# Shaping a Minibinder for a PAS Domain-Containing Protein

The starting design is an 80-residue, three-helix minibinder that lays its first helix against a PAS domain-containing protein from Rhodospirillales.

Target sequence: MSNPEWLADAICFVERPAIASDMIAGVERRWEALKGGRSFPSRQDIDPFLFQPWLPYISIVELKDEPFRVFYRLVGTEVARFGQEDFSYKWLSETGWEPELKAANLEIYRRLRERRVPQFGLSRIEWEGQSDRVFEWGVFPLSNDGEAVSHCLSVDDFRSIAPRQSPLG

Starting binder: MSELPGLSGYSDEELIRIVYTHILFEELYDEENEDSEPNLPPYEEFRALIYADGFPFLRAKVAELDAEAARTNAEAARRR

Structure prediction before any mutation:
Amino acid sequence: MSNPEWLADAICFVERPAIASDMIAGVERRWEALKGGRSFPSRQDIDPFLFQPWLPYISIVELKDEPFRVFYRLVGTEVARFGQEDFSYKWLSETGWEPELKAANLEIYRRLRERRVPQFGLSRIEWEGQSDRVFEWGVFPLSNDGEAVSHCLSVDDFRSIAPRQSPLG
Amino acid sequence: MSELPGLSGYSDEELIRIVYTHILFEELYDEENEDSEPNLPPYEEFRALIYADGFPFLRAKVAELDAEAARTNAEAARRR
Repeated sequence: MSNPEWLADAICFVERPAIASDMIAGVERRWEALKGGRSFPSRQDIDPFLFQPWLPYISIVELKDEPFRVFYRLVGTEVARFGQEDFSYKWLSETGWEPELKAANLEIYRRLRERRVPQFGLSRIEWEGQSDRVFEWGVFPLSNDGEAVSHCLSVDDFRSIAPRQSPLG
Repeated sequence: MSELPGLSGYSDEELIRIVYTHILFEELYDEENEDSEPNLPPYEEFRALIYADGFPFLRAKVAELDAEAARTNAEAARRR
């Protein structure tokens, strides 16, 4: 009764105010600026220079229909590392993840397409023998025709899983 | 658009990942290469090349990116 719904015991949607990550906030600000007065930026508006300090945590995902499926066009190096597979240039169905986890991840993108506004959440992973490690993520809709959500700009803030050793944080 | 941040304060490990992903982005989203697999070696091989004798390349690329951010920020300030 007290817990929000967790898909496959791994993925939980939250509202924006629950997100504390300054990385996600930074990506959100860039996305909003690129969008301007339109409903969405296009995929081509996503210039890596604008997202430079966050690039290892960013992915570009293409959304396809009939059937609904997703293709990982680019996966940042930290996303690949914590996903324990470089799945750039692969369909979600081609990853080595368990079927229930694939279905849960697919739901993130289905919800993004249906809701047409950014979606945010928490995810659990096991990392280096530690379970129940949690990170924040955000997914942002992109559209090449201004009508259909055709792509997703994704940011996964894995810094909470393996904090960097730096005086700055 | 807010000021573009520089790359100071990041470790060498973080900078290698930023630069790698930037190059990967450029390879995959260049109009001529949009549907091609990237030509970049796997990340761990790239990292090994940097540690072997590639830090001058890394430093030069980081400086290039920082200089571009500085030029962009200065241009924005003049247009206010």

Along helix 1, binder Ile18, Thr21, His22 and Phe25 meet a largely nonpolar surface that includes target Pro48, Leu55, Pro56 and Leu74. The binder's N-terminal loop and helix 3 touch target Phe49, while the loop after helix 1 reaches target Arg43, Arg73 and Tyr89.

All structures and binding outcomes here are predicted, not measured. Each variant makes substitutions in the incumbent, the best binder so far.

## 1. Pro5Tyr/Leu7Arg/Glu68Ser

Binder Pro5, Leu7 and Glu68 touch target Pro53, Gln52 and Phe49, respectively. The change leaves predicted affinity essentially unaltered, so the starting design stays. Tyr5 takes over target Gln52 as Arg7 loses it, and Ser68 still meets target Phe49, suggesting a roughly even exchange.

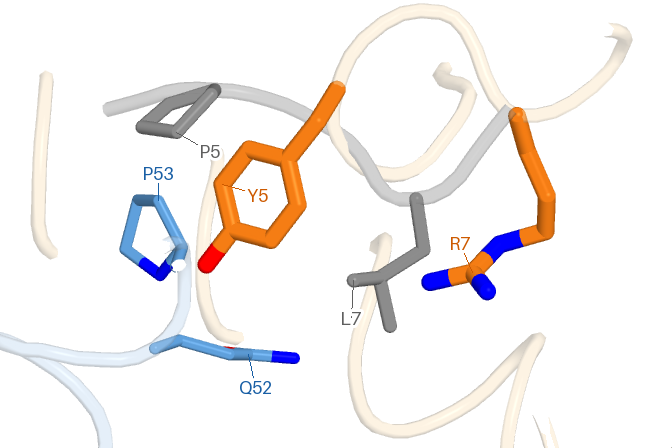
Pro5Tyr/Leu7Arg near target Gln52 and Pro53, with the old binder overlaid on the new pose (old side chains gray, new orange, target residues blue). Only one of the repeated predictions is pictured each time, with dashes for its possible hydrogen bonds; a bond that most other predictions lack is treated as absent in the text.

## 2. Phe25Gln/Ser36Thr/Glu37Trp

Binder Phe25 nestles among target Ile46, Pro48, Leu55, Ile58, Ile60 and Leu74; Glu37 rests on target Tyr89, which Ser36 grazes. With these substitutions, the modelled complex seems far more loosely bound, and no reliable pose emerges. A polar amide in a hydrophobic pocket is the likeliest cause, although the loop substitutions may contribute.

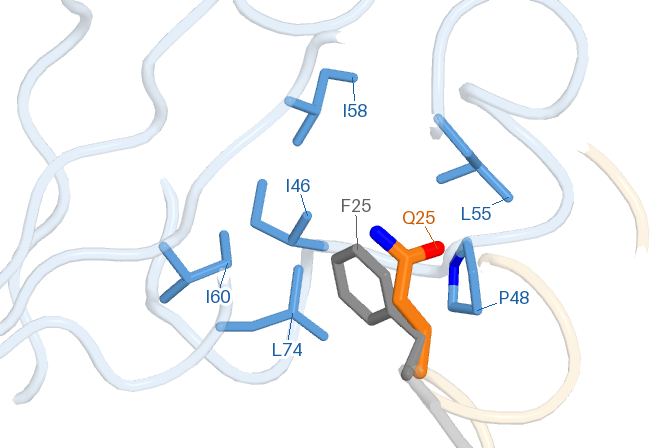
Phe25Gln overlaid on the earlier pose, among target Ile46, Leu55, Ile60 and Leu74.

## 3. Tyr10Leu/Glu34Pro/Glu37Pro

Binder Tyr10 grazes target Pro53, and Glu37 touches target Tyr89. Glu34 makes a salt bridge to target Arg43 and a backbone hydrogen bond to target Arg73. In silico, affinity is on par with the incumbent, which stays. The prolines meet target Phe71 and Tyr89, and binder Glu31 takes over the salt bridge, perhaps compensating.

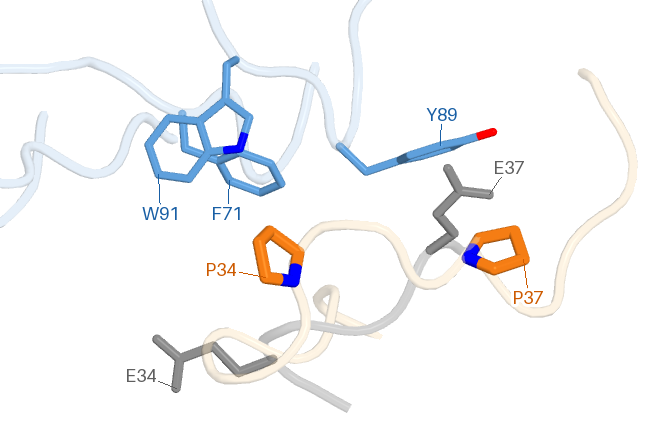
Glu34Pro/Glu37Pro near target Phe71, Tyr89 and Trp91, with the old binder overlaid on the new pose.

## 4. His22Ile/Tyr29Ser

Binder His22 lies against target Pro48, Phe49 and Leu55, and Tyr29 against target Arg43 and Ile60. The change decreases predicted affinity and leaves the pose uncertain. Removing both rings probably thins the binding face of helix 1, but their effects cannot be separated.

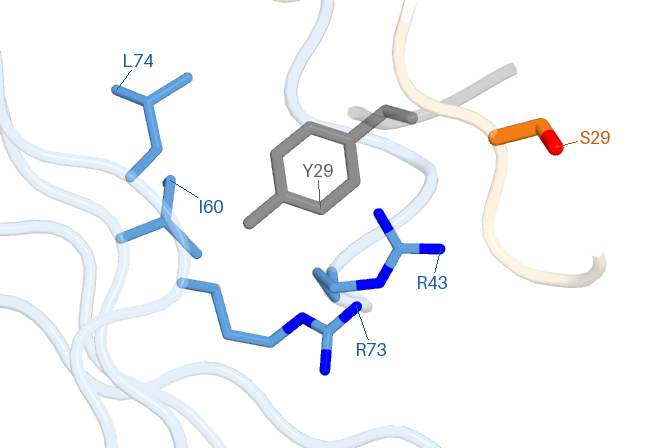
Tyr29Ser overlaid on the earlier pose, near target Arg43, Ile60, Arg73 and Leu74.

## 5. Ile18Leu

Binder Ile18 contacts target Gln52, Pro53 and Pro56. With leucine, the modelled complex seems about as tightly bound, and isoleucine stays. Leu18 only brushes target Gln52 and Pro56, but new hydrogen bonds from binder Arg17 and Thr21 to target Thr77 may offset the lighter packing.

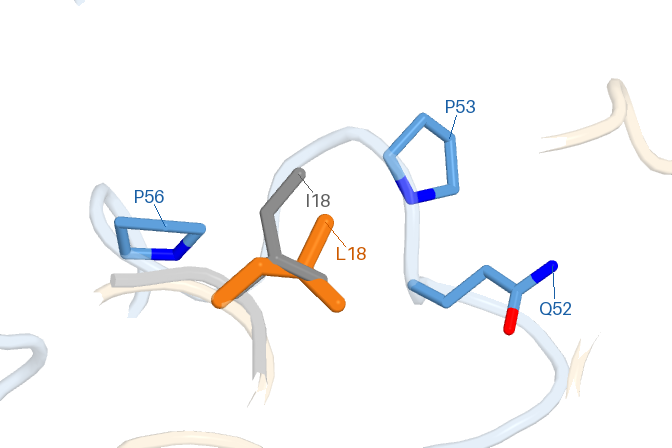
Ile18Leu beside target Gln52, Pro53 and Pro56.

## 6. Leu4Tyr/Tyr10Arg/Phe55Tyr

Binder Leu4 touches target Phe49, Tyr10 grazes target Pro53, and Phe55 has no lasting target contact. Computed affinity roughly matches the incumbent's, so nothing is kept. Tyr4 spreads across target Arg30, Phe49 and Leu50, but neighboring binder residues lose contacts, possibly cancelling any benefit.

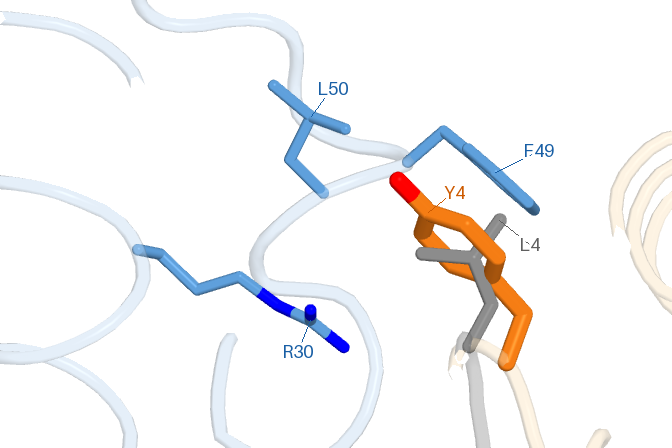
Leu4Tyr beside target Arg30, Phe49 and Leu50.

## 7. Ile18Leu/Asp35Val/Glu37Met

Binder Ile18 sits against target Gln52, Pro53 and Pro56. Asp35 pairs with target Arg73 and makes a backbone hydrogen bond to target Tyr89, which Glu37 also touches. The change lowers predicted affinity, with no dependable pose. Since Ile18Leu alone is neutral, suspicion falls on replacing the loop's acids with nonpolar groups near target arginines.

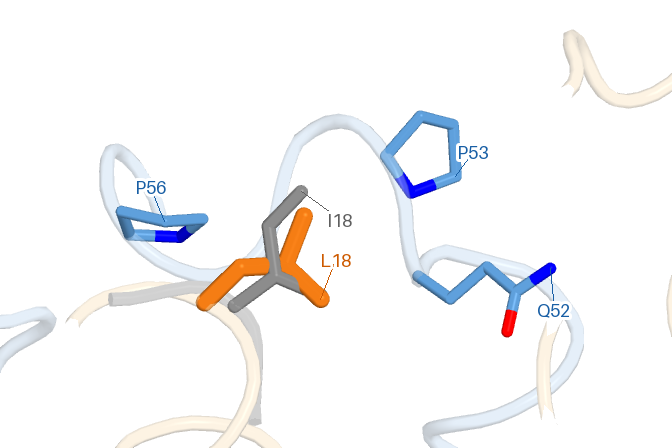
Ile18Leu with target Gln52, Pro53 and Pro56.

## 8. Ser2Ala/Glu68Ile

Binder Ser2 makes a backbone hydrogen bond to target Arg30, and Glu68 in helix 3 leans on target Phe49. With both substitutions, the modelled complex seems more tightly bound, and this variant becomes the incumbent.

Ala2 skims target Leu50, Ile68 keeps the contact with target Phe49, and binder Gly6 and His22 gain hydrogen bonds to target Gln52. Isoleucine plausibly suits an aromatic ring better than a carboxylate does, though neither substitution is tested alone.

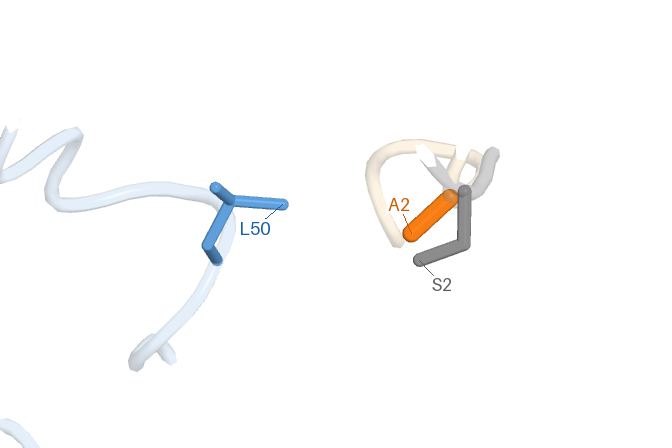
Ser2Ala near target Leu50, with the old binder overlaid on the new pose.

## 9. Glu27Leu

Binder Glu27 lies in helix 1 without a persistent target contact. In silico, affinity improves over the incumbent, and the substitution is carried forward. Leu27 has no lasting partner either, so its own contacts do not explain the gain. The effect may be indirect: binder Tyr10 now engages target Gln52, and Tyr29 meets target Arg43.

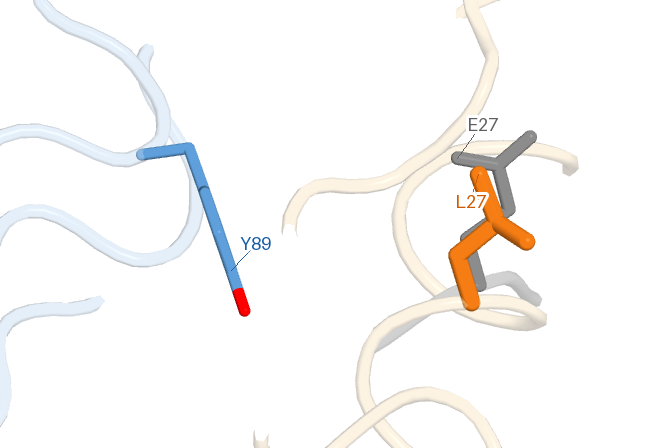
Glu27Leu shown with target Tyr89.

## 10. Tyr10Met/Tyr43Arg

Binder Tyr10 hydrogen-bonds to target Gln52 and touches target Leu168, while binder Tyr43 in helix 2 rests on target Thr77. The change sharply decreases predicted affinity, and the binder cannot be placed reliably. Lost aromatic packing or the added charge could be responsible.

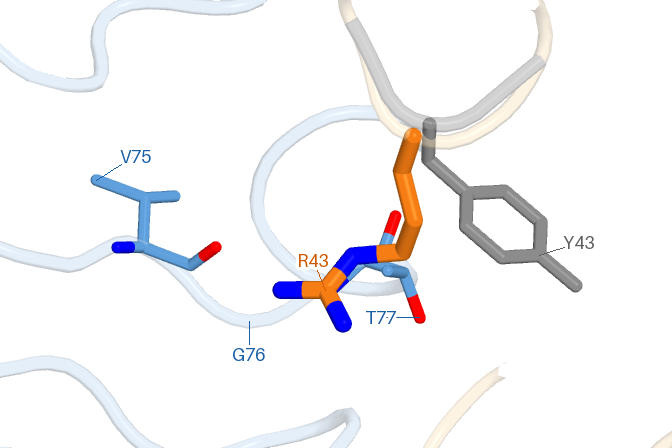
Tyr43Arg overlaid on the earlier pose, near target Val75, Gly76 and Thr77.

## 11. Arg17Gln/Leu24Arg/Asp35Asn

Binder Arg17 hydrogen-bonds to target Thr77 and forms a salt bridge with target Glu78. Leu24 touches target Leu74, and Asp35 now only grazes target Tyr89. The modelled complex seems about as tightly bound, so the incumbent stays.

Gln17 keeps the hydrogen bond and meets target Pro56. Arg24 retains its packing and bonds to target Ser88, while Asn35 brushes target Arg73. The salt bridge therefore appears replaceable.

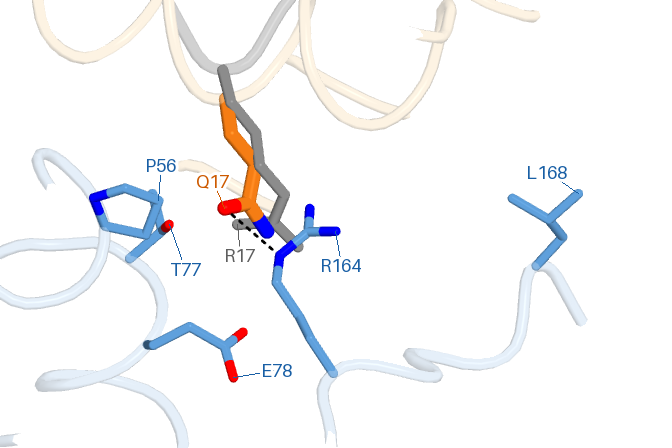
Arg17Gln near target Pro56, Thr77 and Glu78.

## 12. Leu28Tyr/Glu37Ile

Binder Leu28 contacts target Arg43, Ile60 and Arg73, and Glu37 contacts target Tyr89. Computed affinity declines relative to the incumbent. Tyr28 adds target Leu74 and a backbone hydrogen bond to target Arg43, and Ile37 stays on target Tyr89. However, the pose shifts, and binder Leu4 and Pro5 leave target Phe49. The larger ring may gain local contact at the expense of overall fit.

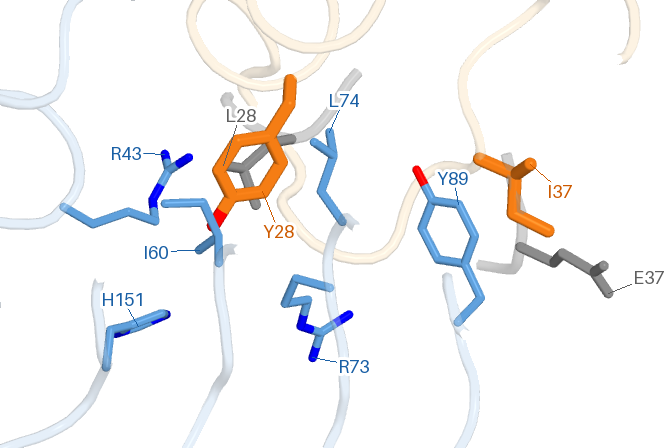
Leu28Tyr/Glu37Ile among target Arg43, Ile60, Arg73, Leu74 and Tyr89.

## 13. Ile18His

In the incumbent, binder Ile18 touches target Leu168. The substitution greatly decreases predicted affinity. His18 meets target Pro56 and hydrogen-bonds to target Arg164, but the binder moves and its N-terminal loop loses contacts with target Phe49. Given the earlier tolerance of leucine, this position seems to prefer an aliphatic side chain to a polar ring.

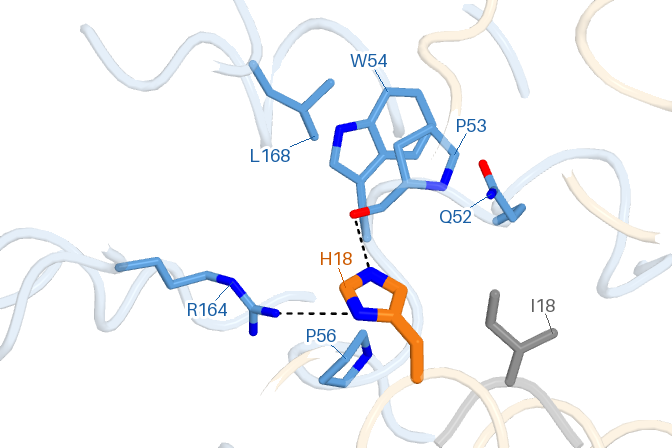
Ile18His near target Pro56, Arg164 and Leu168.

## 14. Leu4Tyr/Arg17Gln

Binder Leu4 lies on target Phe49 and Leu50, while Arg17 bonds to target Thr77 and Glu78. With this pair, the modelled complex seems more tightly bound, and both substitutions are kept.

Tyr4 preserves its packing and adds a hydrogen bond to target Asp47. Gln17 touches target Pro56 and hydrogen-bonds to target Thr77, Glu78 and Arg164, as an amide can both donate and accept. Each substitution appears earlier in a neutral variant, so their value probably depends on the surrounding sequence.

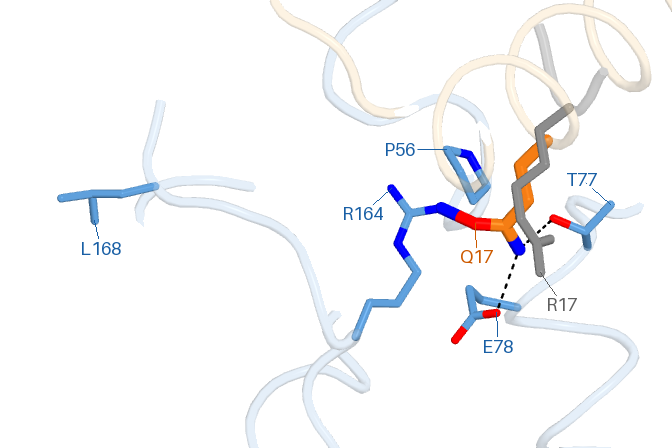
Arg17Gln among target Pro56, Thr77, Glu78 and Arg164.

## 15. Glu14Met/Gln17Met/Thr21Ile

On successive turns of helix 1, binder Glu14 touches target Ser166, Gln17 bonds to target Thr77, Glu78 and Arg164, and Thr21 meets target Leu55. In silico, affinity improves, giving a new incumbent.

Both methionines lie against target Pro56, with Met17 also covering target Thr77 and Glu78. Ile21 spans target Leu55, Gly76 and Thr77. Together they form a nonpolar stripe that probably sheds water more cheaply than the polar groups it replaces.

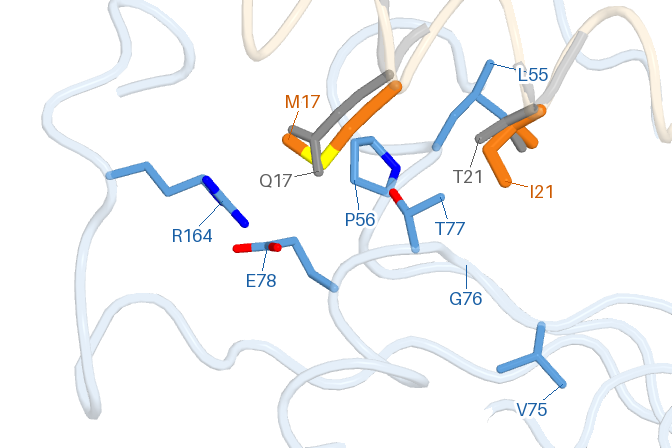
Gln17Met/Thr21Ile beside target Leu55, Pro56, Gly76, Thr77 and Glu78.

## 16. Met17Gly/Ser36Ala

Binder Met17 covers target Pro56, Thr77 and Glu78, whereas Ser36 skims target Tyr89. The change reduces predicted affinity. Ala36 behaves much like serine, but Gly17 scarcely reaches target Thr77. Lost packing and glycine's poor helix propensity are the likely costs.

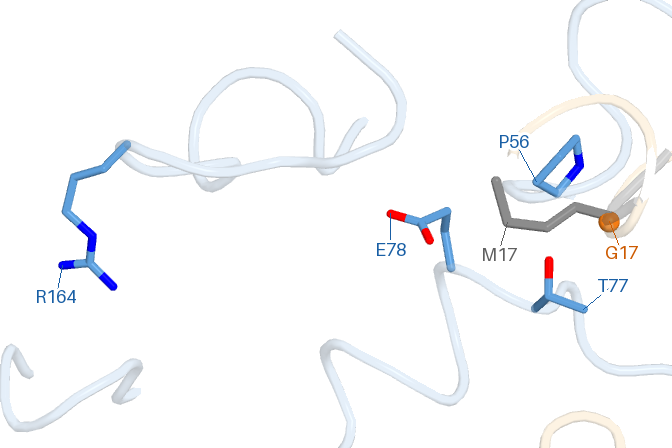
Met17Gly near target Pro56, Thr77 and Glu78.

## 17. Tyr10Leu/Ile21Phe/Glu37Trp

Binder Tyr10 touches target Pro167, Ile21 fits against target Leu55, Gly76 and Thr77, and Glu37 meets target Tyr89. The modelled complex seems far more loosely bound, without a trustworthy pose. Phenylalanine may crowd the target backbone, but Glu37Trp also occurs in variant 2 and could share the blame.

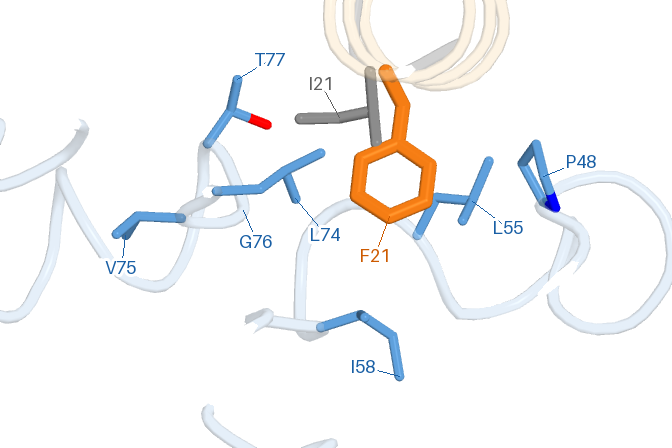
Ile21Phe overlaid on the earlier pose, near target Leu55, Leu74, Gly76 and Thr77.

## 18. Ile18Phe/Leu28Trp

Binder Ile18 now touches target Gln52 and Pro56, and Leu28 touches target Arg73. Computed affinity falls below the incumbent's. Phe18 adds target Leu55, and Trp28 reaches a broad patch including target Arg43, Ile46, Ile60 and Leu74. Meanwhile, binder Met17 loses target Glu78 and Tyr20 loses target Thr77. As in variant 12, extra bulk may disturb the seating of the helix.

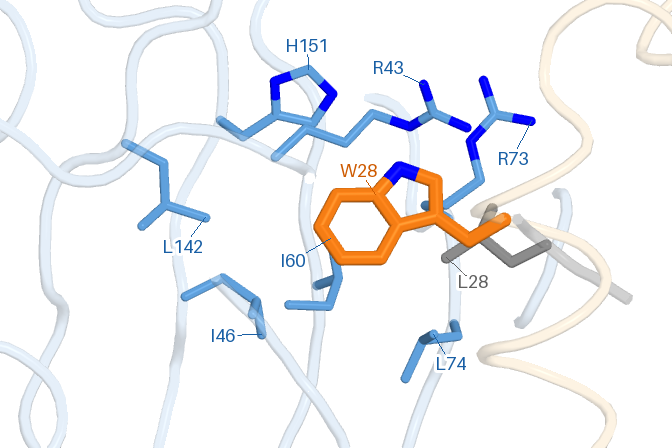
Leu28Trp among target Arg43, Ile46, Ile60, Arg73 and Leu74.

## The resulting design

Variant 15 is the best overall, with predicted binding far better than the start. It carries Ser2Ala/Leu4Tyr/Glu14Met/Arg17Met/Thr21Ile/Glu27Leu/Glu68Ile.

Final binder: MAEYPGLSGYSDEMLIMIVYIHILFELLYDEENEDSEPNLPPYEEFRALIYADGFPFLRAKVAELDAIAARTNAEAARRR

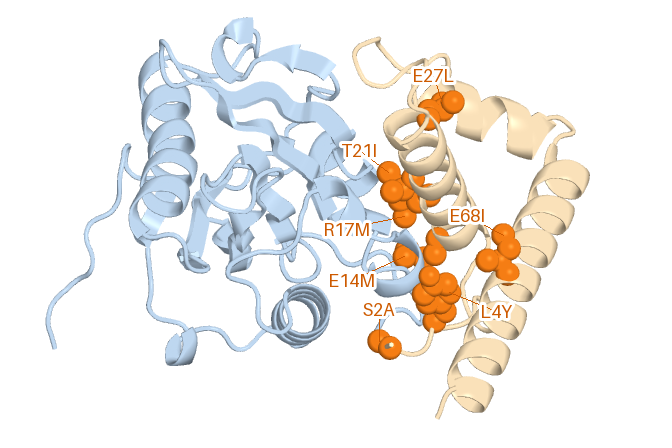
The final complex, with the target pale blue, the binder pale orange and side chains that differ from the start as orange spheres.

## What this target wants from a binder

The predictions favor a helix with a closely fitted nonpolar face. Binder Phe25 occupies the pocket around target Ile46, Ile60 and Leu74, flanked by binder His22 and Tyr29. Flexible methionines at 14 and 17 and aliphatic residues at 18 and 21 cover target Leu55, Pro56 and Thr77. Leucine is favored over glutamate at 27 despite lacking steady contact.

At the edges, the favored designs place binder Tyr4 and Ile68 against target Phe49, retain binder Tyr10 and Tyr43, and keep acidic residues near target Arg43 and Arg73. Most of these preferences rest on grouped substitutions.

The predictions argue most directly against histidine at binder position 18. They also disfavor variants with large rings at 18, 21, 28 or 37, glycine at 17, or a polar residue at 25. Added contacts appear to help only when the rest of the binder stays seated.